Mutating a nanobody against a Thermus YlxR domain-containing protein

The target was a YlxR domain-containing protein from Thermus: MKHVPIRMCVACRRRRPKGELLRILVTEEGFVIDPSGKRPGRGAYVCPDSPECRSEKRLRRFAGAKARALAEALAAYLGGEDGQGKDLPAG

The starting binder was a nanobody, numbered sequentially along its chain: DVQLVESGGGLVQPGGSLRLSCAASGDLIPIVRAGWYRQAPGKQRELVATITARGGTKYADSVKGRFTISRDNAKNTVYLQMNSLRPEDTAVYYCNAVVINASLRKGNYWGQGTLVTVSS

A model of the two together, with the target as the first chain:
């Protein structure tokens, strides 16, 4: 039987299978987005499929002063605002 | 600091295949989006293929059906599988990637390139 770990999104607090969530590695210096889900260290999780879960407001309780930076990083990573590679060079 | 390292280039006969890799060295900082570019001698660098964080891809018309871009998040690596190679594919191939560093800042980085030579 395959065990499916459950984790809570730090923004919306809903519980979901770990594989459905984007892991954030929590370090003394701040946060690192961990798409592999396997980097050593303390992890937190966010819903990748809900834009409100990457808003500064919803992240403030978890991230404090870093909430704006984390929200911007998650938005950049998940591509919700930019689509197909707009911030890559033309040539 | 983030450094991108390309590998997998070499000399190959027309019709052959090569697989290029682009890995972020040092800190384990995720690649958000990436593109493969190439620059033949005396020509401008051109976009070959792009891939997004969610796996969306785009290709230059000259390589569609022959080249495949892919990624492996566990290895923080982007690949370019090049099949049915032609002499006109001869170029230095560069990886460019958008990454988010440990300070949560978005950055855009180039690798130093890997040479692909397709010759009889």
């Amino acid at each position: 039987m395959k065990h499916v770990p459950i984790r809570m999104c730090v923004a919306c607090r809903r519980r979901r299978p770990k594989g459905e969530l984007l892991r954030i590695l929590v370090t003394e210096e701040g946060f690192v987005i961990d798409p592999s889900g396997k980097r050593p260290g303390r992890g937190a999780y966010v819903c990748p499929d809900s834009p409100e879960c990457r808003s500064e407001k919803r992240l403030r309780r978890f991230a404090g002063a870093k909430a704006r930076a984390l929200a911007e990083a998650l938005a950049a990573y998940l591509g919700g605002e930019d689509g197909q590679g707009k911030d890559l060079p033309a040539g | 600091d983030v450094q991108l390292v390309e590998s997998g280039g070499g000399l190959v006969q027309p019709g052959g295949s090569l697989r290029l890799s682009c890995a972020a060295s040092g800190d384990l900082i995720p690649i958000v989006r990436a593109g493969w570019y190439r620059q033949a001698p005396g020509k401008q660098r051109e976009l070959v293929a792009t891939i997004t964080a969610r796996g969306g891809t785009k290709y230059a018309d000259s390589v569609k059906g022959r080249f495949t871009i892919s990624r492996d998040n566990a290895k923080n690596t982007v690949y370019l599988q090049m099949n049915s190679l032609r002499p006109e594919d001869t170029a230095v191939y560069y990886c460019n990637a958008v990454v988010i560093n440990a300070s949560l800042r978005k950055g855009n980085y180039w690798g130093q390139g890997t040479l692909v030579t397709v010759s009889s």

Every structure and outcome described here was computed, and none was confirmed by experiment.

The first step, Ile100Tyr in the binder's CDR3, gave a binder predicted to be tighter than the starting design. Isoleucine had rested against Ala73 and Tyr77 on a target helix, whereas tyrosine lay across Glu72, Ala73 and Ala76. Its broad ring may have suited the shallow surface formed by the alanines. The mutation was kept, and this design became the baseline.

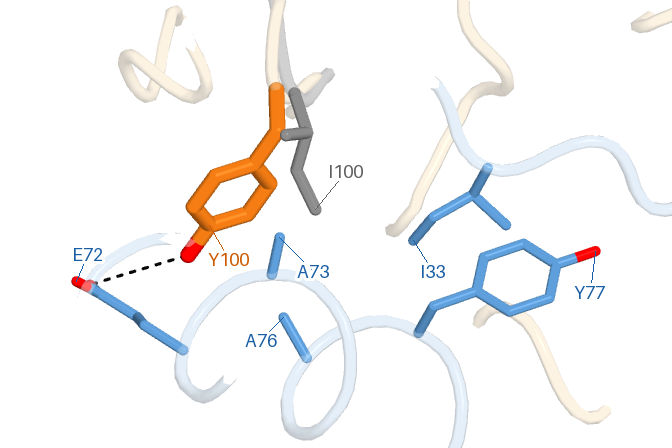
Ile100Tyr beside target Glu72, Ala73, Ala76 and Tyr77, with the old side chain gray, the new one orange and target residues blue. Dashes in these pictures mark polar contacts in a single prediction; a bond that most other predictions lack is treated as absent in the text.

The binder carrying Val98Ile, also in CDR3, underperformed the baseline in predicted binding. Both side chains met Asp87 and Leu88 in the target's C-terminal tail, but binder Arg33 lost its hold on target Lys86, and binder Thr50 its hydrogen bond to target Gln84. The extra methyl group may have nudged the tail in this setting. Valine stayed.

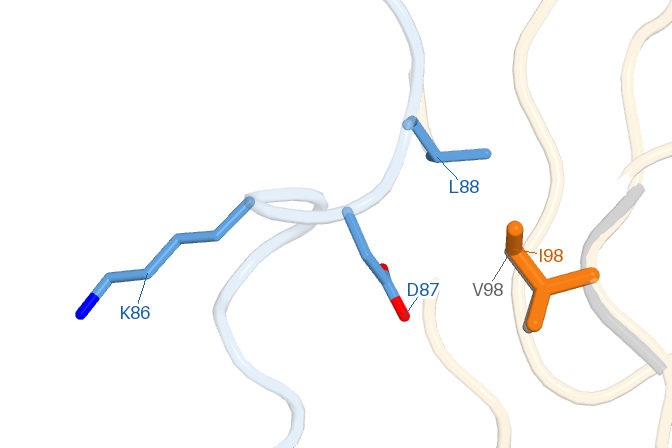
Val98Ile beside target Lys86, Asp87 and Leu88.

With Lys58Asn in CDR2, predicted affinity was roughly maintained. Lysine had leaned on target Gln84, which the shorter asparagine scarcely reached. The same Arg33 and Thr50 contacts disappeared as in the previous step, so their loss alone probably did not explain that decline. The baseline was unchanged.

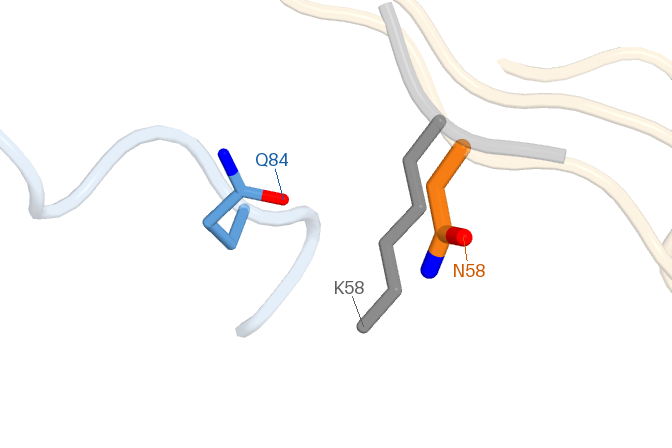
Lys58Asn beside target Gln84.

Following Asp27Ser + Lys58Glu + Leu104Asn, one mutation in each CDR, the binder was expected to bind far less tightly. Asp27 had grazed target Arg39, Lys58 had met target Gln84, and Leu104 had covered a hydrophobic patch of target Phe31, Ala69 and Leu70. The variant could not be placed reliably, so its contacts were unknown and no single mutation could be blamed. All were dropped.

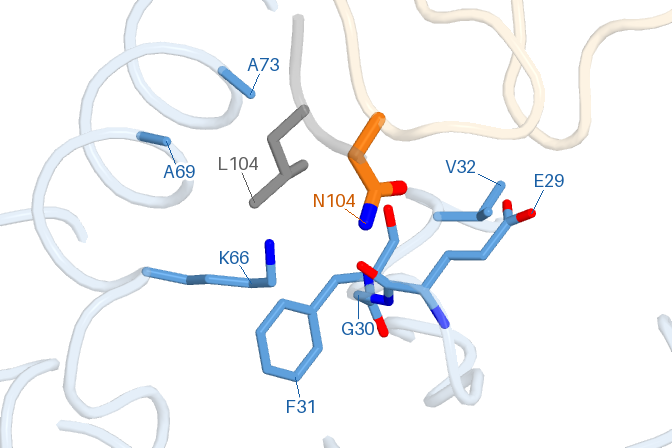
Leu104Asn near target Phe31, Ala69 and Ala73, with the variant laid onto the earlier design's pose.

Next came Arg54Met + Tyr100Ile, in CDR2 and CDR3, which lowered the computed affinity relative to the baseline. Arginine had hydrogen-bonded to the backbone of target Leu78, which a methionine side chain cannot do. Isoleucine retained target Ala73 but gave up Glu72 and Ala76. Either loss could have mattered, and neither mutation was kept.

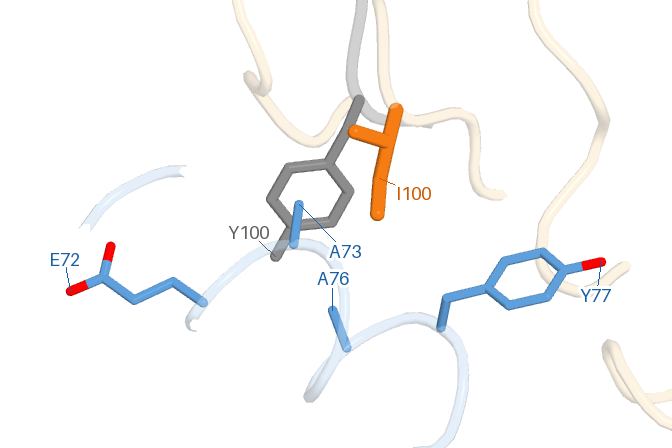
Tyr100Ile beside target Glu72, Ala73, Ala76 and Tyr77.

Ser103Gln in CDR3 yielded a binder modelled as tighter than the baseline. Serine had only brushed target Glu29 and Lys66, while glutamine hydrogen-bonded to Glu29, plausibly because its longer side chain could span the gap. Binder Asn73 also gained a hydrogen bond to target Tyr77. Gln103 joined Tyr100 in the baseline.

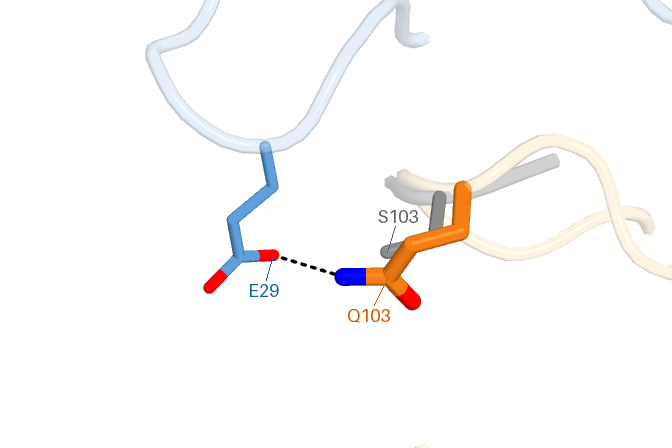
Ser103Gln beside target Glu29.

The binder carrying Leu28Arg in CDR1 about matched the baseline in predicted binding. Leucine's packing against target Arg39 vanished, but the hydrogen bond to that residue survived, as it came from the binder's backbone. The position apparently had room for a long, flexible side chain, though without benefit. Leucine was retained.

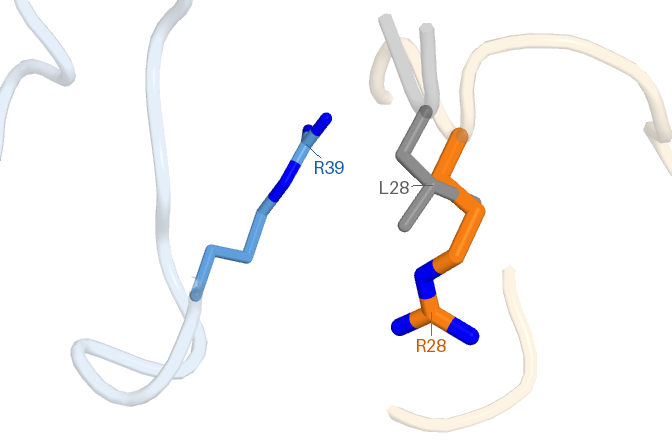
Leu28Arg beside target Arg39.

With Pro30Val + Lys58Asn, in CDR1 and CDR2, predicted affinity improved. Valine occupied proline's site against target Ile33, Pro35 and Tyr77, and neighbouring binder Ile29 gained a backbone hydrogen bond to target Arg39. Removing the proline ring may have let the loop settle differently. Asn58 again gave up close contact with target Gln84 and had been neutral alone, which pointed toward valine as the useful change. Both were carried forward.

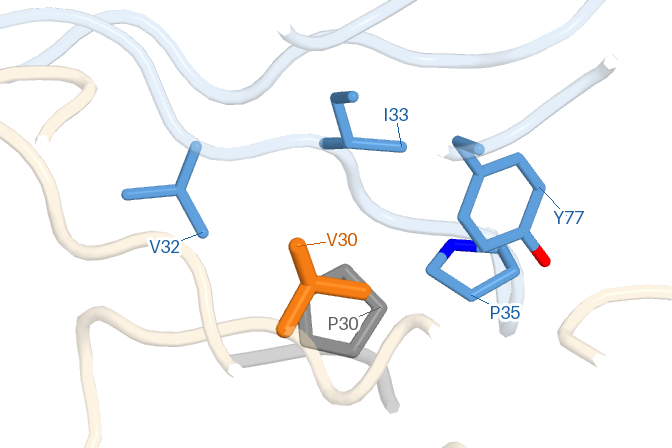
Pro30Val beside target Val32, Ile33, Pro35 and Tyr77.

Following the reversions Asn58Lys + Gln103Ser, the binder was expected to bind about as tightly as the baseline. Lysine regained target Gln84, and serine sacrificed little because Gln103 had by then been only skimming target Glu29. This variant differed from the first step's design only by Pro30Val, strengthening the case for that mutation. The baseline kept Asn58 and Gln103.

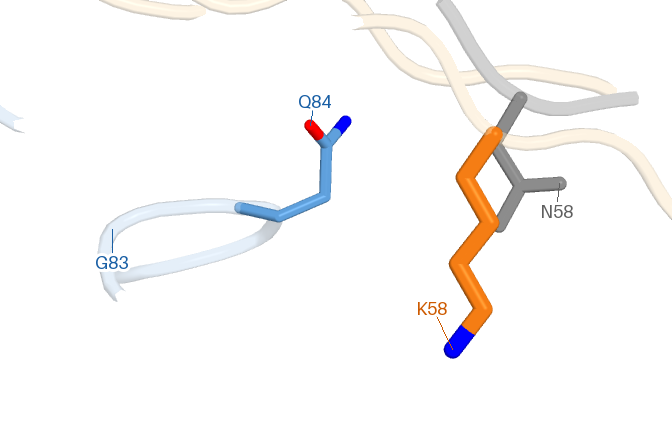
Asn58Lys beside target Gly83 and Gln84.

Next came Ala53Gly in CDR2, which sharply lowered the computed affinity. Alanine's methyl group had pressed against target Tyr77, whereas glycine made only glancing contact with target Ala76 and Gly79. The binder shifted, and CDR1 lost its backbone hydrogen bonds to target Arg39 and its packing against target Ile33. The methyl group seemed to steady this particular design, and alanine stayed.

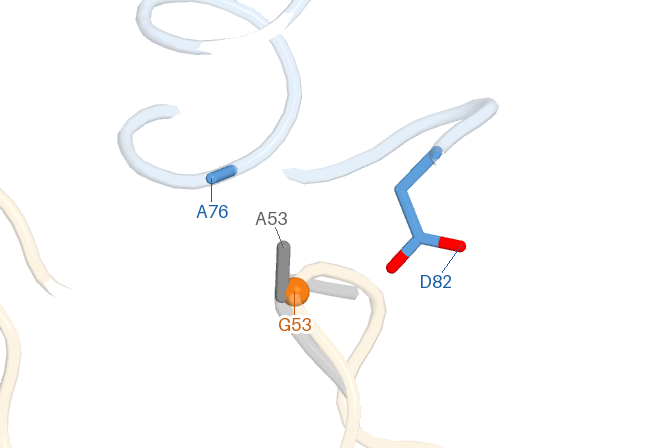
Ala53Gly near target Ala76 and Asp82, with the old binder laid onto the new pose.

Ala53Gly + Val98Ile + Tyr100Ile produced a binder predicted to be tighter than the baseline. Gly53 now made a backbone hydrogen bond to target Tyr77, Ile98 reached target Leu88 as well as Asp87, and Ile100 kept target Ala73 while releasing Ala76. Earlier comparisons had gone against each of these residues, so their effects evidently depended on their surroundings. Perhaps the smaller residue at position 100 let the target helix and tail sit differently, although the contacts did not establish this. All three entered the baseline.

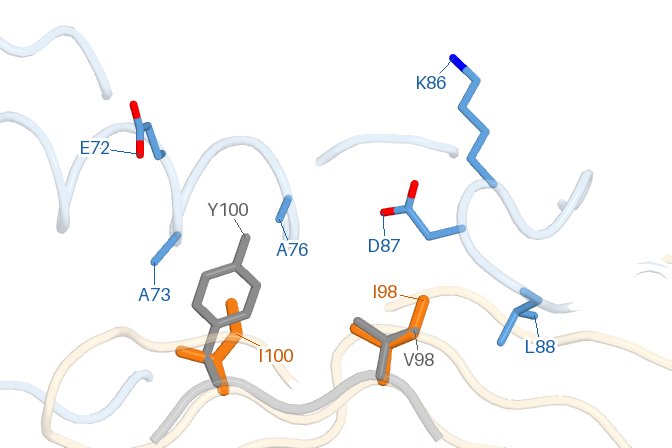
Tyr100Ile and Val98Ile beside target Ala73, Ala76, Asp87 and Leu88.

The binder carrying Thr52Ile + Asn96Asp + Ala102Ser fell far short of the baseline in predicted binding. In CDR2, Thr52 had hydrogen-bonded to the backbone of target Gly80. In CDR3, Asn96 had touched target Pro89, and Ala102 had paired backbone to backbone with target Phe31. Isoleucine lacks threonine's hydroxyl, and aspartate would add negative charge near an acidic tail, but without a dependable structure these remained guesses. The set was discarded.

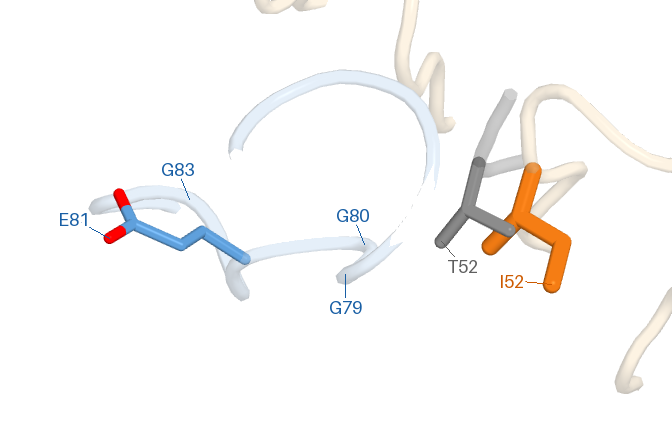
Thr52Ile near target Gly79, Gly80, Glu81 and Gly83.

With Leu28Ile in CDR1, predicted affinity worsened greatly. Leucine had lain against target Glu29 and Val32, and no trustworthy arrangement emerged for its isomer. Since arginine had been tolerated on an earlier baseline, the difficulty may have been isoleucine's branching next to the backbone, where the flanking binder residues bonded to target Arg39. Leucine remained.

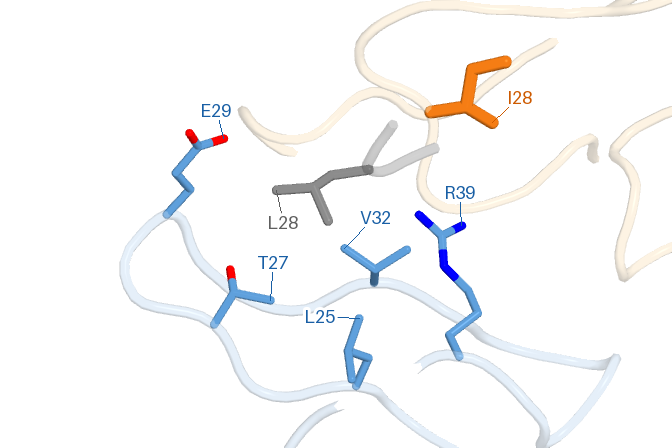
Leu28Ile near target Glu29, Val32 and Arg39, with the variant laid onto the earlier design's pose.

Following Thr52Ser + Leu104Asn, in CDR2 and CDR3, the binder was expected to bind less tightly. Serine touched target Glu81 but lost threonine's hydrogen bond to Gly80. Asparagine bonded to the backbone of target Phe31 and met Ala69 and Ala73, yet surrendered leucine's packing against Phe31 and Leu70. A new polar bond may not have repaid the lost hydrophobic contact, though the two mutations were not separated. Neither was adopted.

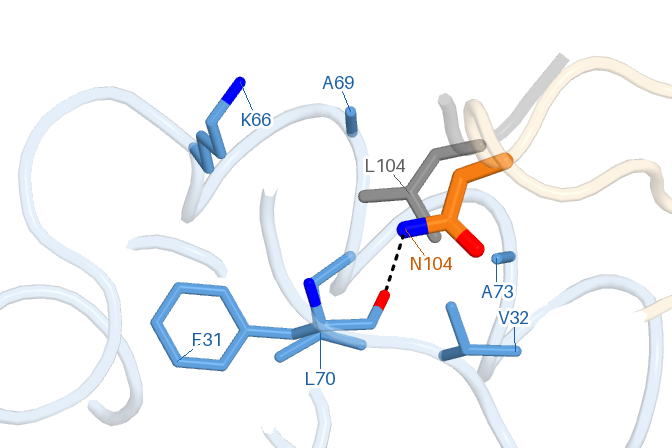
Leu104Asn beside target Phe31, Ala69, Leu70 and Ala73.

Next came Ala34Val + Gly53Tyr, in CDR1 and CDR2, which steeply lowered the computed affinity. Ala34 had sat at the edge of target Leu88, and Gly53 had approached target Tyr77 closely enough for a backbone hydrogen bond. Both replacements added bulk, making crowding plausible, but the modelled complex was too uncertain to show it. The baseline stood.

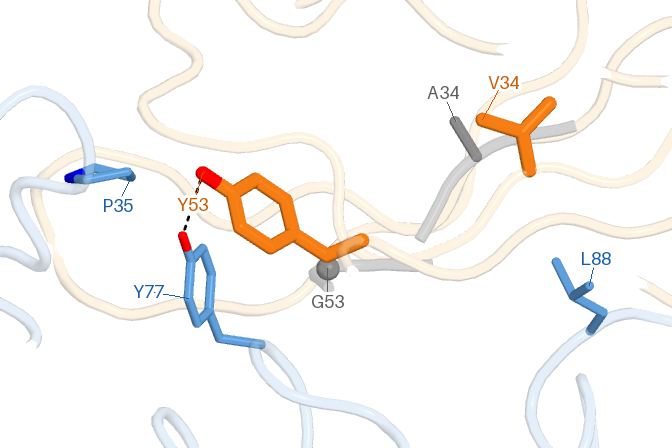
Gly53Tyr and Ala34Val near target Pro35, Tyr77 and Leu88.

Ala34Tyr + Thr52Leu + Gln103Asn, spread over the three CDRs, gave a binder predicted to be far looser than the baseline. Tyrosine introduced a large ring near target Leu88, leucine removed the hydroxyl beside target Gly80, and asparagine shortened a side chain that had bonded to the backbone of target Glu29. No reliable placement was found, leaving the cause unresolved, and the mutations were dropped.

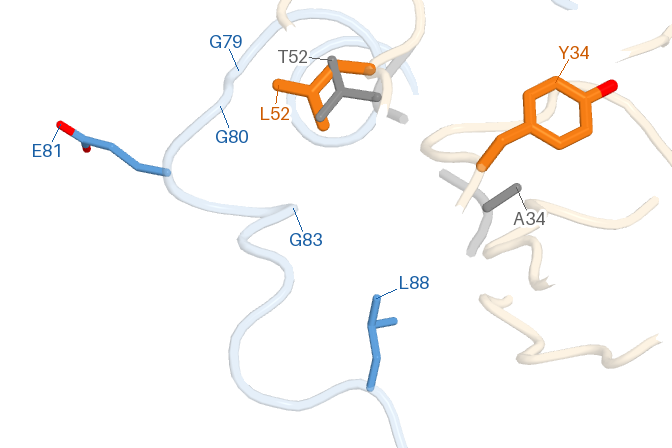
Thr52Leu and Ala34Tyr near target Gly80, Gly83 and Leu88.

The best design overall came from the eleventh step and was predicted to bind far better than the start. It carried Pro30Val + Ala53Gly + Lys58Asn + Val98Ile + Ser103Gln, with position 100 back at isoleucine, and its interface was modelled with confidence.

Its sequence was: DVQLVESGGGLVQPGGSLRLSCAASGDLIVIVRAGWYRQAPGKQRELVATITGRGGTNYADSVKGRFTISRDNAKNTVYLQMNSLRPEDTAVYYCNAIVINAQLRKGNYWGQGTLVTVSS

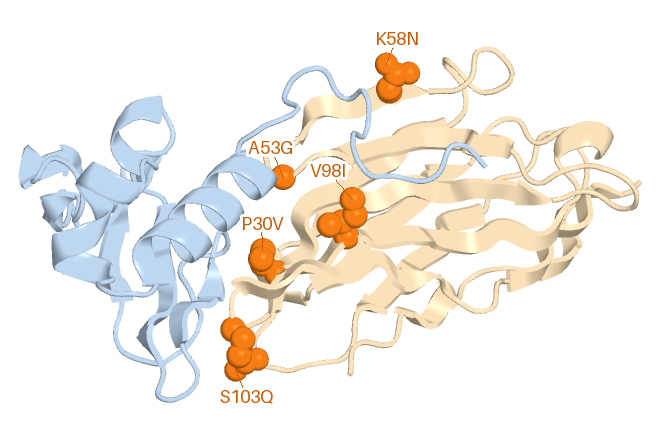
The final complex, with the target pale blue, the binder pale orange and side chains that differ from the start as orange spheres.

Taken together, the predictions favored nonpolar side chains against the target's helix and adjoining strand: binder Val30 on target Ile33, Pro35 and Tyr77, binder Ile100 on target Ala73, and binder Leu104 on target Phe31, Ala69 and Leu70. Polar contacts surrounded these, with binder Asp27 and the CDR1 backbone holding target Arg39, binder Gln103 reaching target Glu29, and binder Thr52 bonding to target Gly80. Along the target's tail, Asp87 paired with binder Arg33 and Lys106, Glu81 with binder Arg54, and Pro89 with the aromatic framework residues Tyr37 and Trp110, although most of those binder positions were never varied.

The predictions also favored a small residue at binder position 53, chosen together with positions 98 and 100: alanine suited Val98 and Tyr100, while glycine did better with isoleucine at both. Position 58 accepted lysine or asparagine. They disfavored isoleucine at 28 and, less conclusively because the mutations came in groups, added bulk at 34 or 53, replacement of Thr52, and polar asparagine at 104.